Mutations in a minibinder against a Chloroflexota cupin

The target is a cupin from a Chloroflexota bacterium, possibly one domain of a larger protein. The site lay mainly on its N-terminal helices and neighbouring loops, where nonpolar side chains sit between charged ones. All structures and binding outcomes here were predicted by computation, and none was measured in an assay.

Target sequence: MEPATGLEQFFDAAERLVADHGANPATFARIGNLLRIVAADGTLIDESRLDALHQSSAQATILGHGPTGSTLMLGRFSAEAPTPVHNHNSWGVICVVRGRDRHTLWRRQDDGSRVGQAQLQIIETRELAPGDVAWFPDVPADIHSQQGIGEAAWELVYFGRDPNERPRLYFDPDTGRVEERAAVQRPA

Starting binder, 89 residues: MEEAFERFADELIRIVLNGEFTLEKFKELFDEIGEEDAEERASYFFIFAKLLEKVDDAAEKGKRPSEEELRKLVEEIRKEYEELVKRRR

Here is the predicted structure of the unmutated complex.
């Protein structure tokens, strides 16, 4: 039997914090410190891994899942345009690894009664440097957008639940349109 | 190597005492370890994460461990890891 990896250690620690203390800002800050440990371990997050993501057409890669279905992702966000405004069906904790990121949290202002329509308000915008931690709350406040500042940003994102298992909502704040996109399917 | 562990423990305790929870300081800690096999780095990761958990638990109760208490905790956590590895074998 192989010893546990650093990522397995991360998942065990993060899931224990949530089980013991709940999913709240104090817990998210503690998970943020764990993400800093992951980001700092060059055998887990090395420069070649970041460079490979820069060279690929994919903007993100899944690093693993915890026993409860929590998910760790490494993402790259270009400076040329923000991501679409979207939800995750989960809370999440972010740690910037390389570059600088503009992280924007949104809140839905309408009551959801009109299909395909939503009105959004920006709640907060933060500029995050390497090692900075941010989070987004659980459903229904799990709506954000991100953009690299000057250059692309790379960051770790830990989700309490696998964001790819359910369809996600994509919002156009300028028009008020909402689009549901199918969940990303994983090969069997 | 015991000398590498002592350097790791010293710097980890220093980070905690000074409140230096930054990516830069965490990277410096792993640089002090140097290149080690995967099992040894997993043990250091375990100790790092577990010590932070205990420090954060104490902080929620308004307590800050002393340097001596932190050193004792690091040694206890190291032993905990070694026992976990034995049971998996």
């Amino acid at each position: 039997m192989e010893p546990a990896t650093g990522l397995e250690q991360f998942f065990d620690a993060a899931e224990r914090l949530v089980a013991d203390h709940g999913a709240n800002p104090a817990t998210f800050a503690r998970i943020g410190n764990l993400l800093r440990i992951v980001a700092a371990d060059g055998t887990l997050i090395d420069e070649s891994r970041l460079d490979a993501l820069h060279q690929s057409s994919a903007q993100a890669t899944i690093l693993g899942h915890g026993p409860t279905g929590s998910t760790l992702m490494l993402g790259r966000f270009s400076a040329e345009a923000p991501t679409p405004v979207h939800n995750h069906n989960s809370w999440g904790v972010i740690c910037v690894v390389r570059g600088r990121d503009r992280h924007t949290l949104w809140r839905r202002q309408d009551d959801g009664s009109r299909v395909g329509q939503a009105q959004l308000q920006i709640i907060e915008t933060r500029e995050l440097a390497p090692g900075d931690v941010a989070w987004f709350p659980d459903v229904p406040a799990d709506i954000h957008s991100q953009q690299g500042i000057g250059e692309a940003a790379w960051e770790l994102v830990y989700f309490g639940r696998d964001p790819n298992e359910r369809p996600r909502l994509y919002f156009d704040p300028d028009t008020g349109r909402v689009e549901e996109r199918a969940a990303v399917q994983r090969p069997a | 190597m015991e000398e590498a562990f002592e350097r790791f423990a010293d710097e980890l305790i220093r980070i905690v005492l000074n409140g230096e929870f930054t990516l830069e300081k965490f990277k410096e800690l792993f640089d002090e370890i140097g290149e080690e096999d995967a099992e040894e780095r997993a043990s250091y990761f375990f100790i790092f994460a577990k010590l932070l958990e205990k420090v954060d638990d104490a902080a929620e109760k308004g307590k800050r461990p002393s340097e001596e208490e932190l050193r004792k905790l690091v040694e206890e956590i190291r032993k905990e890891y070694e026992e976990l590895v034995k049971r998996r074998r």

Each design was made from the best one so far, called the parent, and compared with it. Mutations always refer to the binder.

1. What D57H produced was weaker predicted binding. Asp57, on binder helix 3, had formed a salt bridge with target Arg30, whereas histidine made no lasting contact. The bridge from binder Glu53 to target Arg16 also disappeared. A mostly neutral ring was probably a poor substitute for a carboxylate beside arginine.

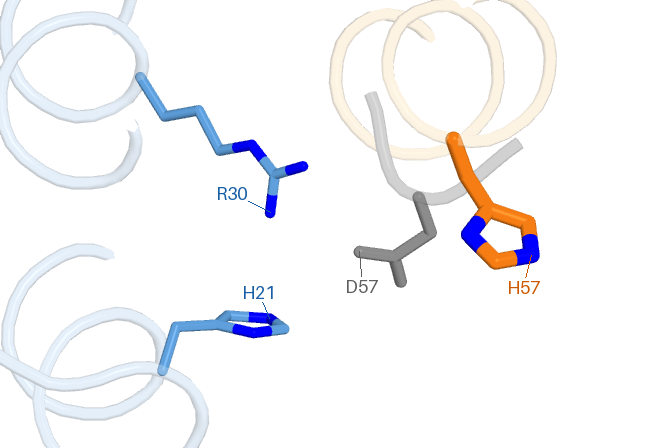
D57H near target His21 and Arg30, with the old side chain in gray, the new one in orange and target residues in blue. In every panel, a dashed line is a polar contact in that particular model; the discussion ignores those that don't recur across predictions.

2. E39F/E60F was a large loss for predicted binding. On helix 3, Phe39 reached target Pro3 where glutamate had made no stable contact, but Phe60 gave up the salt bridge to target Arg30 and found nothing in its place. Losing another acid there was a plausible cause, though neither mutation was tested alone.

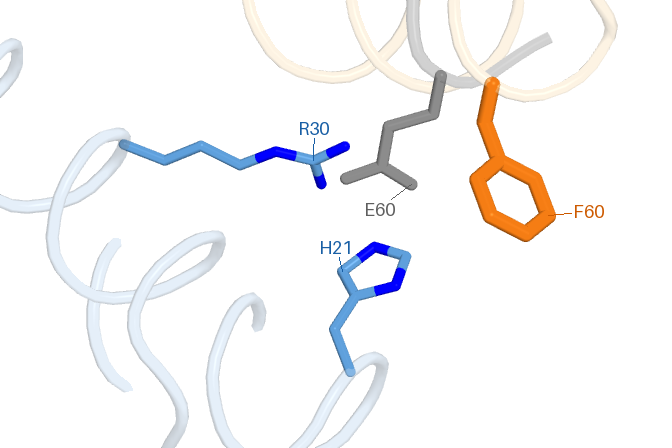
E60F with target His21 and Arg30.

3. The F30V/E53Y design fell far below the parent in predicted binding. Phe30, on helix 2, had rested against target Ile37, Ala40 and Asp41, while Glu53, on helix 3, had bridged to target Arg16 and made a backbone hydrogen bond with Arg30. The variant could not be placed reliably, so its contacts offered no explanation.

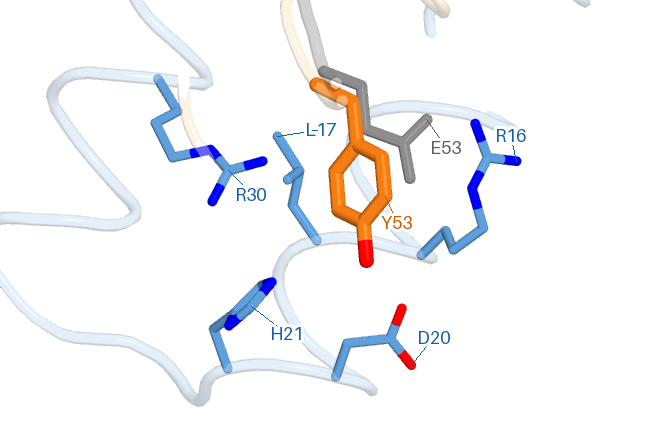
E53Y laid onto the parent's pose, with target Arg16, Leu17, Asp20, His21 and Arg30.

4. Once R41L was introduced, the binder was predicted to be much weaker. Leucine at this helix 3 position still touched target Thr43 but could not keep arginine's salt bridge with target Asp41. This suggested that the spot needed a polar partner.

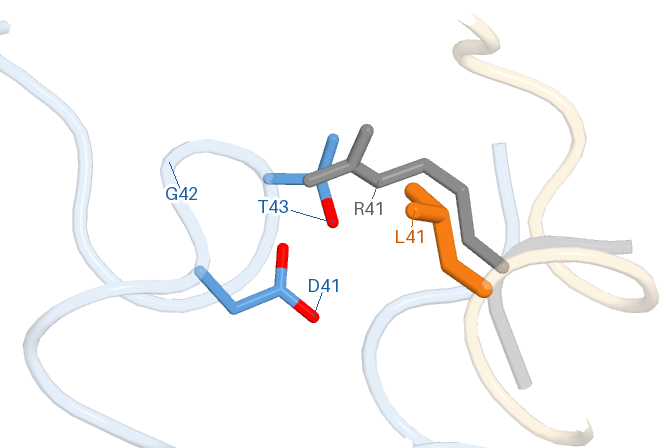
R41L with target Asp41, Gly42 and Thr43.

5. With F46E, predicted binding stood below the parent's. Phe46, on helix 3, had lain against target Gln9, which glutamate only grazed, and backbone hydrogen bonds to target Arg36 and Arg30 were lost elsewhere. The broad ring may have covered the glutamine better than a flexible acid could.

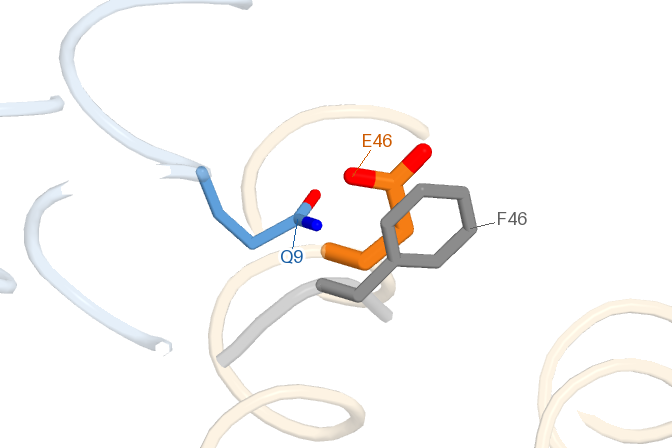
F46E with target Gln9.

6. R41N/A42D left predicted binding about the same. Asn41 replaced the salt bridge with hydrogen bonds to target Asp41 and Thr43. Next door, where alanine had hardly reached the target, Asp42 contacted Thr5 and hydrogen-bonded to the backbone of Gly6, with a further backbone hydrogen bond involving Gln9. The bridge was thus dispensable in this setting, although either mutation might have compensated. The parent was retained.

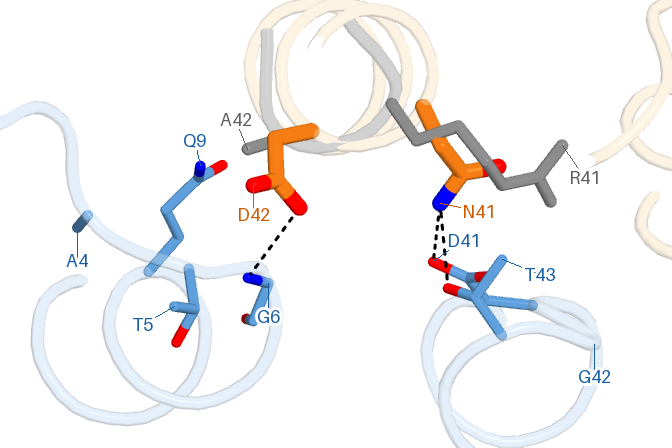
R41N/A42D with target Ala4, Thr5, Gly6, Gln9, Asp41, Gly42 and Thr43.

7. F46H counted as a loss for predicted binding. Like glutamate, histidine only brushed target Gln9, and binder Asp57 lost its bridge to target Arg30. A smaller, more polar ring apparently could not stand in for phenylalanine.

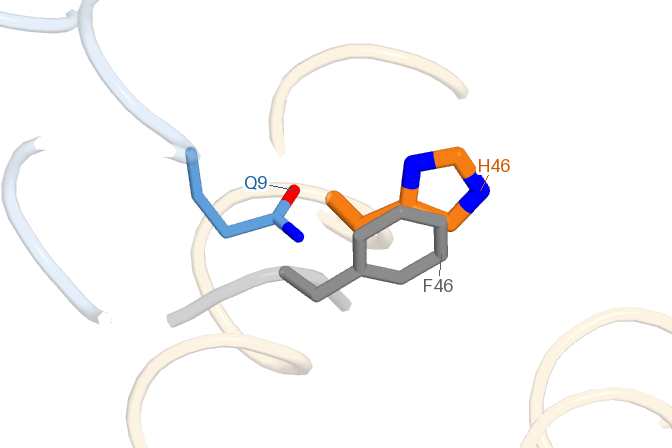
F46H with target Gln9.

8. The F45V design outperformed the parent in predicted binding. Phe45, on helix 3, had touched target Gly6, Gln9, Phe10, Ile37, Val38 and Leu44, and valine kept only Gly6 and Gln9. The contacts did not explain the gain, though a smaller side chain may have let the helix sit more comfortably. F45V became the parent.

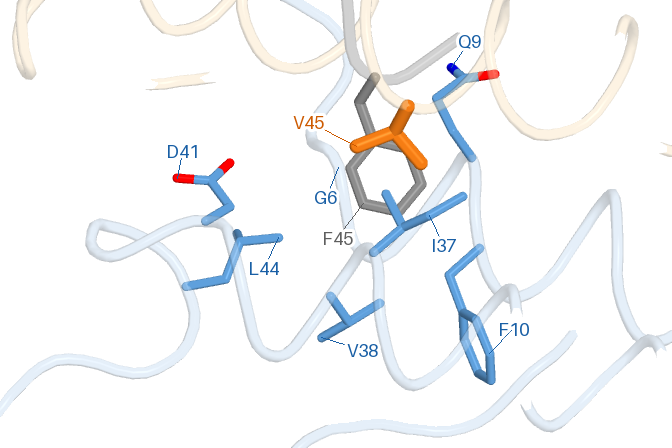
F45V with target Gly6, Gln9, Phe10, Ile37, Val38, Asp41 and Leu44.

9. With F46V/E53L in place, the binder was expected to bind more weakly. Val46 still met target Gln9, although binder Val45 no longer did. Leu53 exchanged the salt bridge to target Arg16 for nonpolar contact with Ala13 and Leu17. That may have been a poor trade, but the two mutations could not be separated.

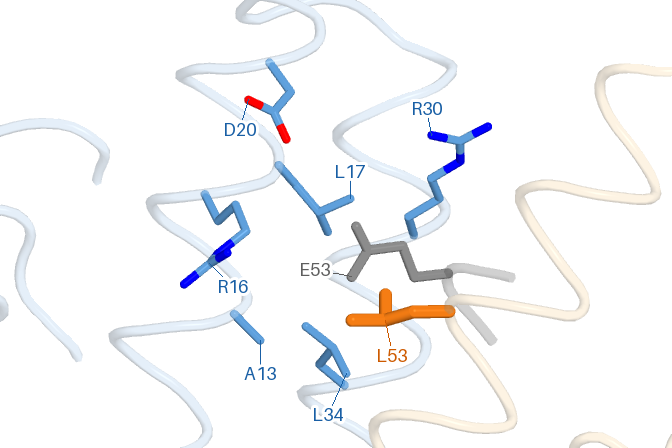
E53L with target Ala13, Arg16, Leu17, Asp20, Arg30 and Leu34.

10. For L23Y, the prediction was far weaker binding than the parent's. Leu23, on helix 2, had nestled against target Ala39, Ala40, Pro130 and Gly131. Tyrosine lost Pro130, and binder Val45 lost target Gln9. The shallow nonpolar patch seemed to suit leucine better than a long ring with a polar tip.

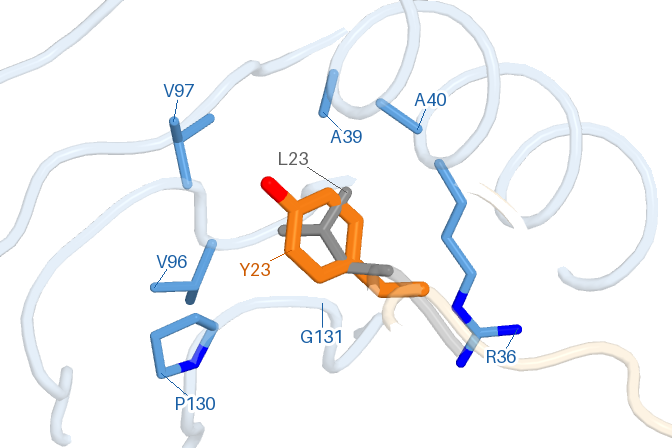
L23Y with target Arg36, Ala39, Ala40, Val96, Val97, Pro130 and Gly131.

11. F48M produced essentially unaltered predicted binding. Methionine on helix 3 leaned on target Ile37 as phenylalanine had, suggesting that either hydrophobic side chain could serve. Backbone hydrogen bonds to target Arg36 and Gln9 appeared while contacts with Thr5 and Met1 vanished. The mutation was not kept.

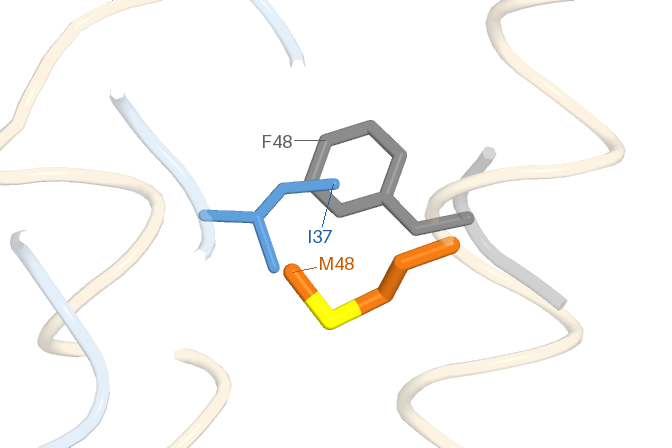
F48M with target Ile37.

12. E35W/F46H amounted to a large predicted loss. Glu35, in a binder loop, had touched target Thr43, but tryptophan found no steady partner, and His46 again scarcely reached target Gln9. The drop exceeded that of F46H alone, hinting at an added cost from tryptophan, although the parent had changed in between.

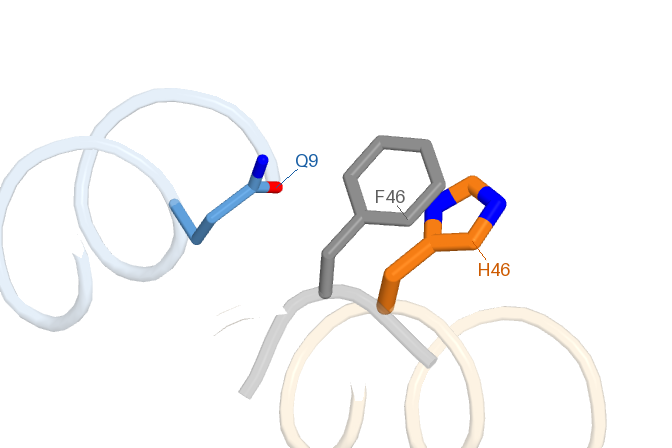
F46H with target Gln9.

13. The F21Y/K50R design surpassed the parent in predicted binding. In a binder loop, Phe21 had only skimmed target Asn33 and Arg36, whereas Tyr21 made a backbone hydrogen bond with Arg36. Phenylalanine had made that bond in some earlier designs, so it did not require the hydroxyl. Arg50, on helix 3, remained a positive charge near target Arg16, as lysine had been. Neither mutation could be credited alone, and both were carried forward.

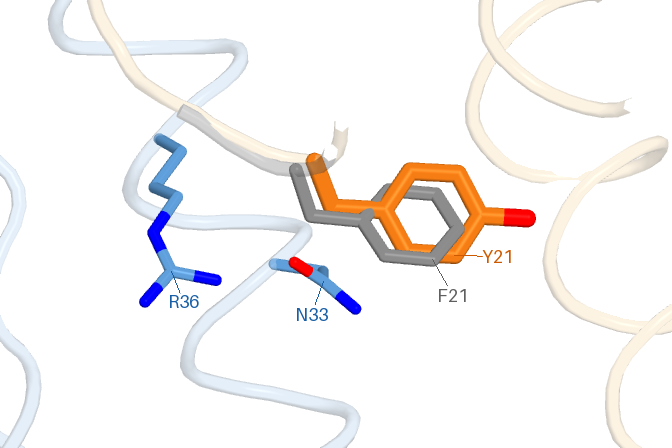
F21Y with target Asn33 and Arg36.

14. After D31E, the binder was predicted to be neither tighter nor weaker. Neither acid at this helix 2 position made lasting contact with the target, which probably explained the indifference. The parent stayed.

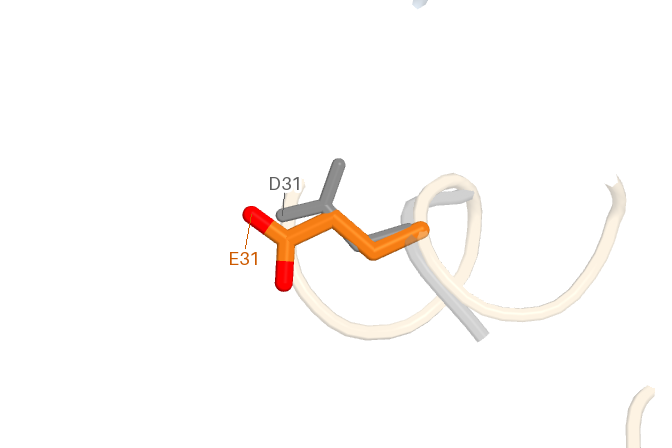
D31E, with no target residue close enough to be drawn.

15. Y21K/K27I ranked far behind the parent in predicted binding. Tyr21 had supplied the backbone hydrogen bond to target Arg36, and Lys27, on helix 2, had lain against target Ala40. No dependable pose emerged, so repulsion between the new lysine and target Arg36 was only a conjecture.

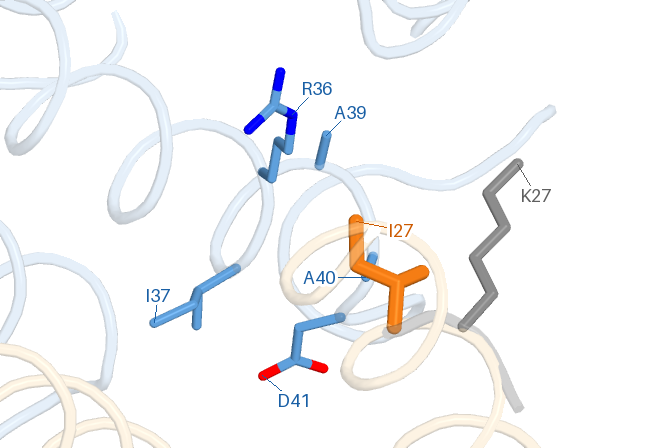
K27I laid onto the parent's pose, with target Arg36, Ile37, Ala39, Ala40 and Asp41.

16. L23D gave much weaker predicted binding. The binder shifted to a different pose, in which Asp23 formed salt bridges with target Arg36 and Arg126 and abandoned leucine's nonpolar patch. As with tyrosine, the result suggested that leucine's fit there mattered.

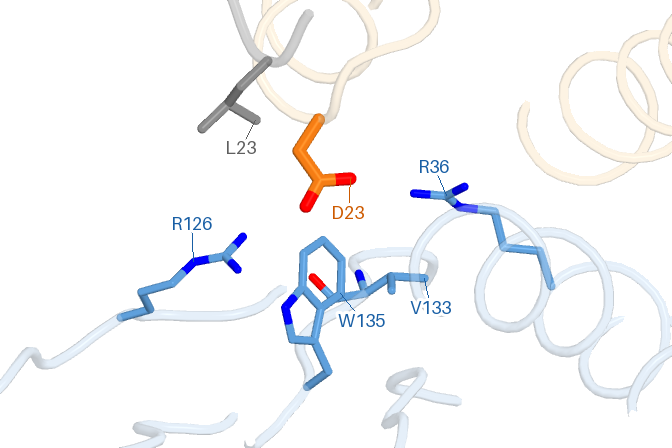
L23D with the parent laid onto the new pose, showing target Arg36, Arg126, Val133 and Trp135.

The best design overall was F21Y/F45V/K50R, from design 13. It was predicted to bind better than the starting binder, with a confidently modelled interface.

Final sequence: MEEAFERFADELIRIVLNGEYTLEKFKELFDEIGEEDAEERASYVFIFARLLEKVDDAAEKGKRPSEEELRKLVEEIRKEYEELVKRRR

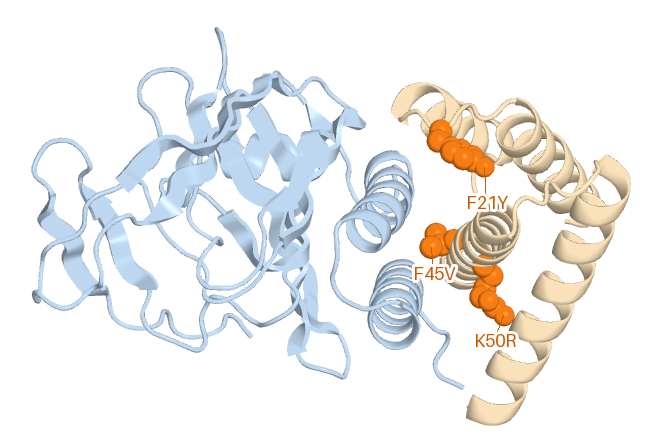
The final complex, with the target in pale blue, the binder in pale orange and the side chains that differ from the start as orange spheres.

The predictions favored a nonpolar core with polar partners around it. Binder Leu23 suited the patch at target Ala39, Ala40, Pro130 and Gly131. Binder Phe26, Phe30 and Phe48 covered target Ile37, with methionine tolerated at 48. Near target Gly6 and Gln9, the preferred pair was a small valine at binder position 45 and phenylalanine at 46.

Around that core, the predictions favored acids at binder positions 53, 56, 57 and 60, facing target Arg16 and Arg30, though only Asp57 was tested alone and Asp56 was never varied. Binder position 41 appeared to need a polar partner for target Asp41, and Tyr21 and Arg50 helped as a pair. The changes to avoid were tyrosine or aspartate at 23, leucine at 41, polar replacements at 46, and removal of the acids facing the target's arginines.